Side-chain changes in a minibinder against a Streptomyces MRM3-like protein

The target was an MRM3-like substrate binding domain-containing protein from Streptomyces, possibly a single domain of it. Its site combined an alanine-rich helix with neighbouring strands and loops, bordered by arginines. All structures and outcomes described here were computed from models of the interface, and none was measured.

Target sequence: MTPIDAIKDPRIATARSLATRAGRDAAGLCLVEGPSLIRQARAAGARLAYVLTSVDATGDDPSLHAELCDAHMPVHTVRAGLLRKITGGAKPVDWLAVAHLPAPCSTVAPAGSPTRRPR

Starting binder: MSEKYKNKIIAKMFKESFGGPLGNAVMSLYFNMIMVLKKKKNPKLSDFENAYKKLYKSLKSKKAKKAVKKHFKEIMKFIKEVIKEEKEDQ

A model of the two together, with the target as the first chain:
């Protein structure tokens, strides 16, 4: 399997756009960084869209990899260094998940807008 | 606490964890507090405070500590409002 190696790849470009609130709101997505936080997110009930792992770190957490595969979660390997460009963090980034923002209650009968203090 | 009110708090926590600035610490705060609601039938305010304190002590960045403290203060106000709302609906 060939790792993603271009910053313009749609999966990388989408993840980069999530660095800002506007990008997250526009896409309905957010980022979850690191295998521990990805586990916490899944346990808390967050919905993941796909997961990116550095090619040199994919085997470092085989139980998380197996869990994601069992859930039929897309897991894509990425060339070393590209994930750090997405997060801009000081620490190495080996795992990065793209998660869905909570949907507005579009699957239930519409209620009145819960607008209290918009800003 | 009934599931109705727990779900109201959980929805708020998800919204705040994903809608804010990118930050592992803030997301971890909310995910840990969601787990308090999922694991305890009648969570106490001290349960949320303990989750917050454990995370706060583990953080190295002053910026992360400040963000987590701000989010914790705000979500605790919301939790207290929901607790009051449940009591009044009884």
């Amino acid at each position: 399997m060939t790792p993603i190696d271009a910053i313009k790849d749609p999966r990388i470009a989408t993840a980069r756009s999530l660095a800002t609130r506007a990008g997250r709101d526009a896409a309905g997505l957010c980022l979850v960084e690191g295998p521990s936080l990805i586990r916490q997110a899944r346990a808390a009930g967050a919905r993941l869209a796909y997961v990116l792992t550095s090619v040199d770190a994919t085997g470092d957490d085989p139980s998380l990899h197996a869990e994601l595969c069992d859930a039929h979660m897309p897991v894509h390997t990425v060339r070393a260094g590209l994930l750090r460009k997405i997060t801009g963090g000081a620490k190495p980034v080996d795992w990065l998940a793209v998660a869905h923002l909570p949907a507005p209650c579009s699957t239930v009968a519409p209620a009145g807008s819960p607008t209290r203090r918009p800003r | 606490m009934s599931e109705k009110y727990k779900n109201k708090i959980i929805a708020k926590m998800f919204k705040e964890s994903f809608g804010g600035p990118l930050g592992n610490a803030v997301m971890s705060l909310y995910f840990n507090m969601i787990m308090v609601l999922k694991k305890k039938k009648n969570p106490k305010l001290s349960d949320f405070e303990n989750a917050y304190k454990k995370l706060y002590k583990s953080l190295k960045s002053k910026k992360a500590k400040k963000a987590v403290k701000k989010h914790f203060k705000e979500i605790m106000k919301f939790i207290k409002e929901v607790i009051k709302e449940e009591k009044e609906d009884q």

At the start, the binder's first helix put Phe14 and Phe18 against the target, while its second lay along target Leu37, Gln40 and Ala44. Every change below was made in the binder, on the best design so far, called the reference.

Round 1 combined K15N in the first helix with N32K in the second. Lys15 had only grazed target Pro102, and Asn32 target Gln40. The variant was predicted to underperform the reference and was dropped. Asn15 made no lasting contact, and Lys32 still grazed Gln40. The binder shifted, costing Phe14 and Phe18 some packing, which may explain the decline.

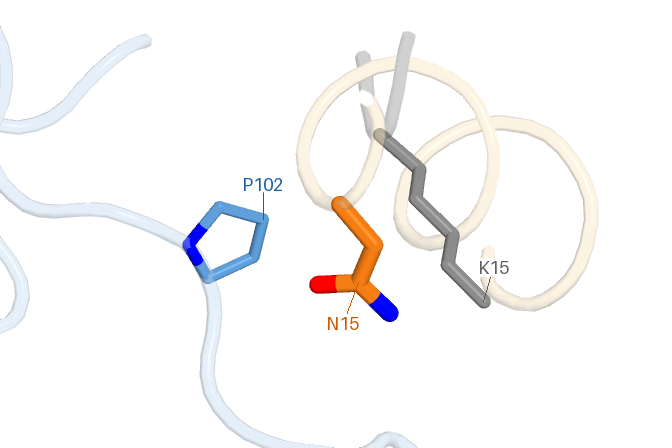
K15N near target Pro102, with the old side chain gray, the new one orange and target residues blue. Throughout, dashed lines are the polar contacts of just the one model drawn; the text follows the consensus of the predictions, so the two can differ.

Round 2 brought S17A, P21G and M35L. Ser17 and the loop residue Pro21 had no stable contacts, while Met35 rested on target Ala43 and Ala44. The set was expected to raise affinity greatly and became the reference. Ala17 stayed free, Gly21 brushed target Arg24, and Leu35 kept Ala43. Binder Asn24 lost its hydrogen bond to target Glu33, and Met27 its contact with target Val32. The contacts did not explain the gain, and no single change could be credited.

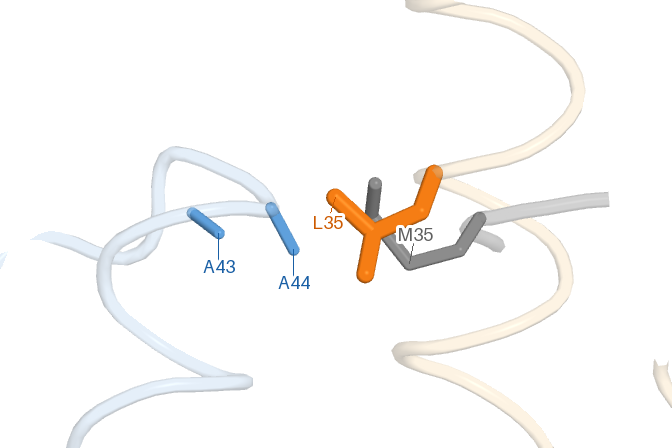
M35L beside target Ala43 and Ala44.

Round 3 tried N24F and L35H in the second helix, where Asn24 had touched target Leu37 and Leu35 target Ala43. In the model the pair appeared detrimental to binding, and it was discarded. Both new residues kept the same partners, so the cause was unclear, though polar histidine may suit an alanine's methyl group less well than leucine does.

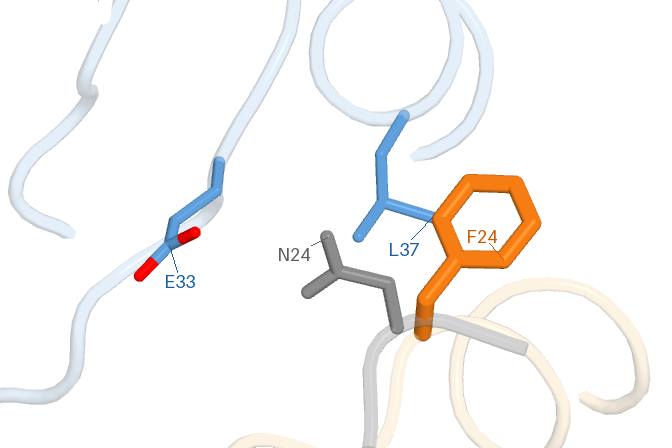
N24F with target Glu33 and Leu37.

Round 4 made G20S, at a loop glycine that had skimmed target Arg24. The modelled complex seemed about as tightly bound, and the reference stood. Serine skimmed Arg24 too, suggesting room for a small side chain but little use for one.

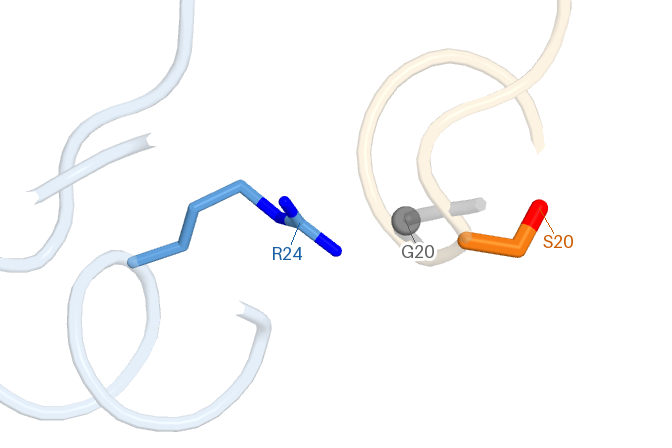
G20S next to target Arg24.

Round 5 paired M27W with K38Q in the second helix. Met27 had leaned on target Leu37, and Lys38 on target Ala44. The variant was predicted to fall far short of the reference and was dropped. It could not be placed reliably on the target. Tryptophan may have been too bulky, but neither change was tested alone.

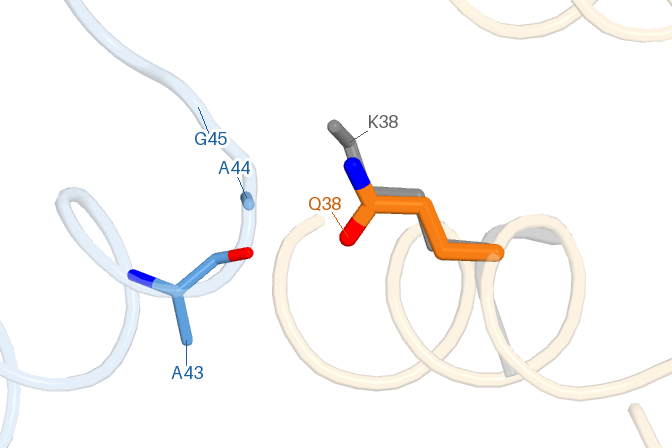
K38Q, laid onto the earlier pose, with target Ala43, Ala44 and Gly45.

Round 6 tested I34F, replacing a second-helix isoleucine that had sat against target Ala44. This was expected to lower affinity sharply and was not kept. No dependable binding arrangement emerged. With several binder side chains already gathered around Ala44, a rigid ring probably lacked space.

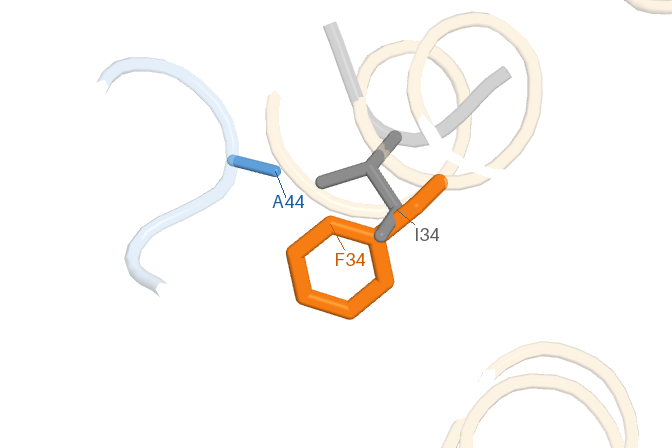
I34F beside target Ala44.

Round 7 made D89E in the fourth helix, where Asp89 had no regular target partner. The change appeared inconsequential for predicted binding, so the reference remained. Glutamate likewise found no partner and kept the same charge, which presumably left the interface undisturbed.

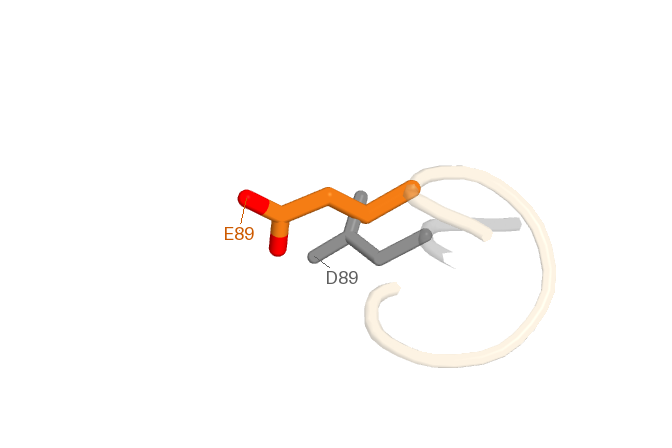
D89E, with no target residue close enough to draw.

Round 8 put G21P and G23S in the loop, restoring the original proline. Gly21 had brushed target Arg24, and Gly23 had made no consistent contact. With these changes, the modelled complex seemed more tightly bound and became the reference. Pro21 lightly touched target Arg21, while Ser23 stayed free. Nearby, binder Gly19 gained a backbone hydrogen bond to Arg21, and Leu22 settled against Arg24. Replacing two flexible glycines plausibly steadied the loop in a useful shape.

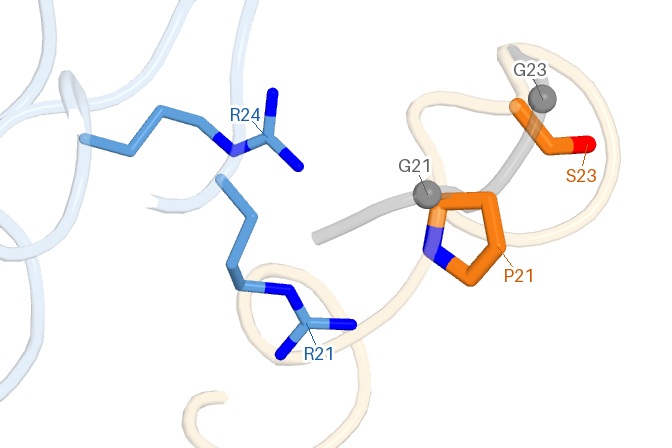
G21P and G23S with target Arg21 and Arg24.

Round 9 tested F14L in the first helix, where Phe14 had covered target Ala44, Gly45 and Ala46. The variant was predicted to outperform the reference and replaced it. Leu14 touched only Ala46, so the gain did not reflect broader contact. A smaller hydrophobic side chain may have fitted this turn of the target more comfortably.

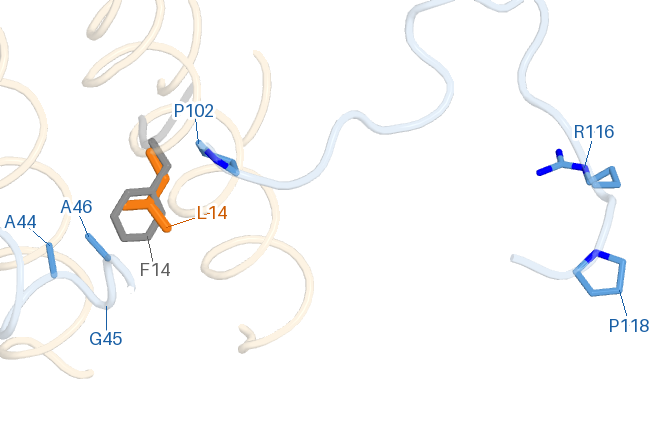
F14L with target Ala44, Gly45, Ala46 and Pro102.

Round 10 combined L14A, F18Y and F31W. Leu14 had touched target Ala46. Phe18 had nestled among target Cys30, Val32, Ala46, Ala99, Leu101 and Pro102, and Phe31 among target Leu37, Gln40, Ala41 and Ala44. The set was expected to lower affinity greatly and was discarded. The model gave no trustworthy placement, perhaps because both closely surrounded rings had been enlarged.

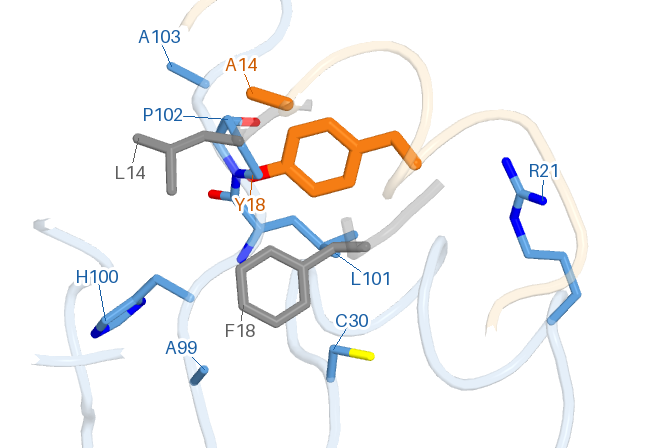
F18Y and L14A, laid onto the earlier pose, near target Cys30, Ala99, Leu101 and Pro102.

Round 11 tried L14Y, F18Y and F31K, starting from those same contacts. The set appeared highly detrimental to predicted binding and was dropped. Again the binder's position was uncertain. Lysine would have put a charge on a mostly nonpolar patch, although either tyrosine could also have contributed.

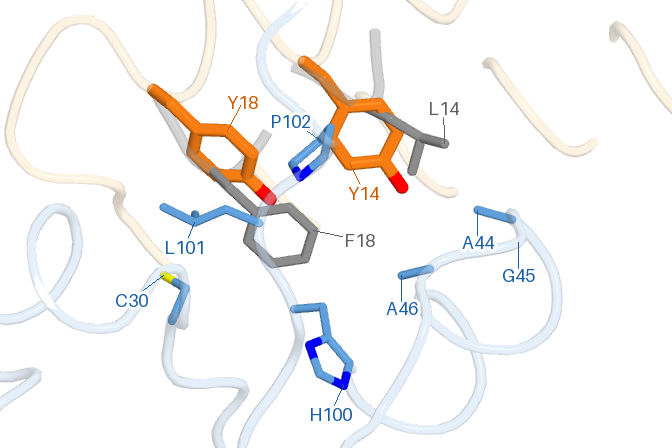
F18Y and L14Y, laid onto the earlier pose, near target Cys30, Ala46, Leu101 and Pro102.

Round 12 brought L22V, N32D and I34R. Leu22 had rested on target Arg24, Asn32 had by then formed a hydrogen bond to target Gln40, and Ile34 had met target Ala44. The modelled complex seemed far more loosely bound, and the reference stood. The binder sat differently, with Val22 grazing target Pro102, Asp32 unpartnered, and Arg34 hydrogen-bonded to the backbone of target Leu31. The new charges may have made the original arrangement unfavorable.

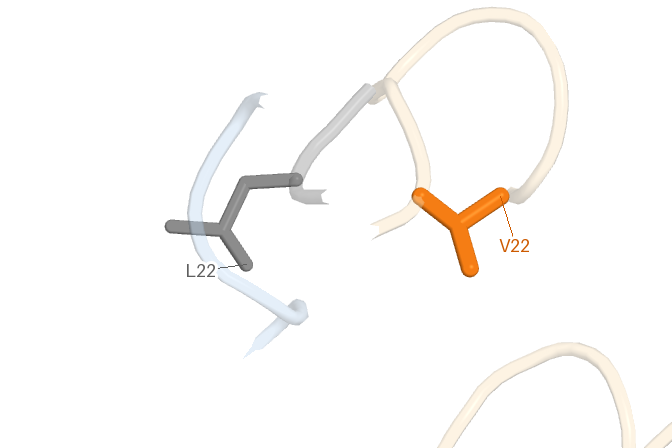
L22V, with the old binder laid onto the new pose and no target residue close enough to draw.

Round 13 isolated F18Y, at the ring held in the target pocket around Val32 and Ala99. The variant was predicted to underperform the reference by a wide margin and was dropped. Tyr18 kept only target Cys30 and Leu101 from that pocket, adding packing and a backbone hydrogen bond with target Arg24. Binder Leu14 traded target Ala46 for Pro102, and Asn32 lost its bond to Gln40. The nonpolar pocket probably could not accommodate a hydroxyl, which may also have hurt rounds 10 and 11.

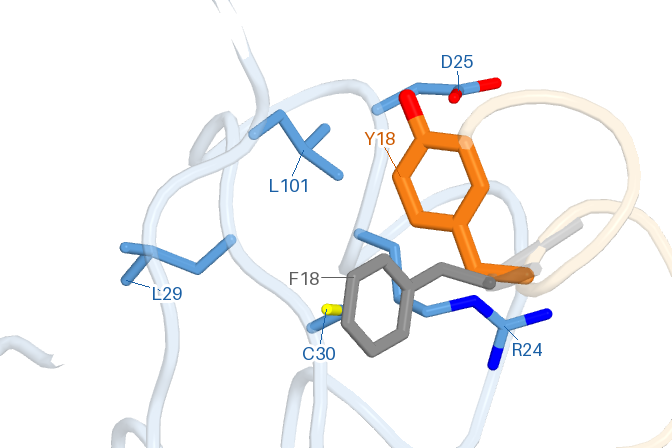
F18Y, with the old binder laid onto the new pose, near target Arg24, Cys30 and Leu101.

Round 14 combined F18L, I34H and L35R. Phe18 had filled that pocket, with Ile34 on target Ala44 and Leu35 on target Ala43. The set was expected to lower affinity steeply and was not kept. In a different pose, binder Leu18 met target Arg24, Asp25 and Leu101. His34 touched target Pro102 and hydrogen-bonded to the Ala103 backbone, while Arg35 touched Ala44 and bonded to the Ala43 backbone. These polar contacts apparently could not replace the lost hydrophobic fit.

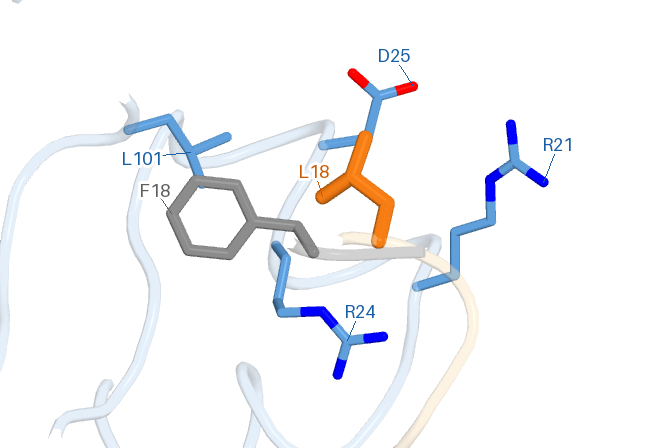
F18L, with the old binder laid onto the new pose, near target Arg21, Arg24, Asp25 and Leu101.

Round 15 paired F31L with E74S. Phe31 had spanned the target helix from Leu37 to Ala44, while Glu74 in the fourth helix had no lasting contact. The pair appeared very detrimental to computed binding and was discarded. Binder Leu31 kept target Gln40, Ala41 and Ala44 but missed Leu37, and Phe18 lost target Ala99. Since Ser74 also made no contact, leucine's shorter reach was the likelier cause.

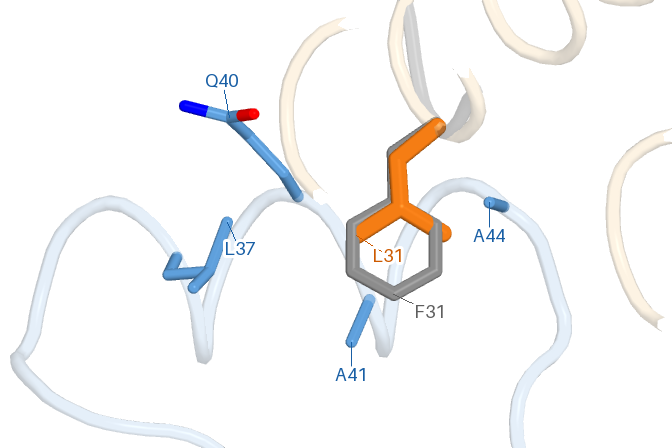
F31L with target Leu37, Gln40, Ala41 and Ala44.

Round 16 made M27R and S28I. Met27 had lain against target Leu37, and Ser28 had hydrogen-bonded to target Gln40. With this pair, the modelled complex seemed much more loosely bound, and the reference stayed. No convincing pose was found. Arginine would have set a charge against leucine, and isoleucine lacks serine's hydroxyl, so either could have been responsible.

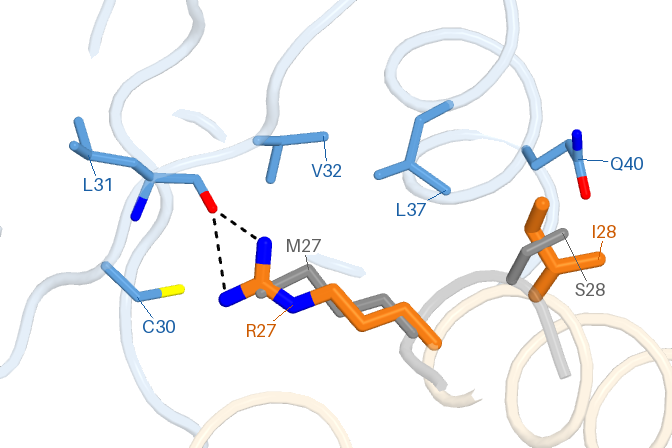
M27R and S28I with target Cys30, Leu31, Val32, Leu37 and Gln40.

The best design overall came from round 9 and carried F14L, S17A, G23S and M35L. It was predicted to bind far better than the start, with a confidently modelled interface.

Final binder: MSEKYKNKIIAKMLKEAFGGPLSNAVMSLYFNMILVLKKKKNPKLSDFENAYKKLYKSLKSKKAKKAVKKHFKEIMKFIKEVIKEEKEDQ

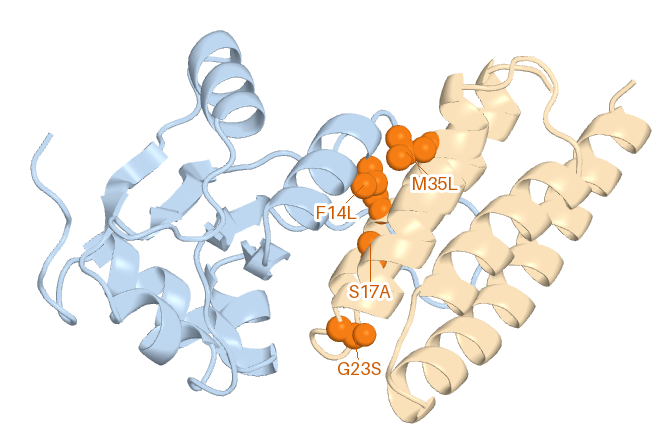
The final complex, with the target pale blue, the binder pale orange and side chains that differ from the start as orange spheres.

Against this target, the predictions favored two phenylalanine anchors on the binder: Phe18 in the nonpolar pocket and Phe31 along the target helix. Around them they favored aliphatic side chains, with Leu14, Ile34 and Leu35 on target alanines and Met27 on target Leu37. Binder Asn24 and Lys38 added packing, and the small polar Ser28 and Asn32 hydrogen-bonded to target Gln40. The preferred loop carried Pro21 and Ser23, with the backbones of Gly19 and Gly20 bonding to target Arg21 and Arg24 respectively.

The clearest things to avoid, each predicted from a single change, were tyrosine at binder position 18 and phenylalanine at 34. The predictions also disfavored replacing Phe31, enlarging Met27, or adding charges to the contact face of the second helix, although those changes were seen only in combinations.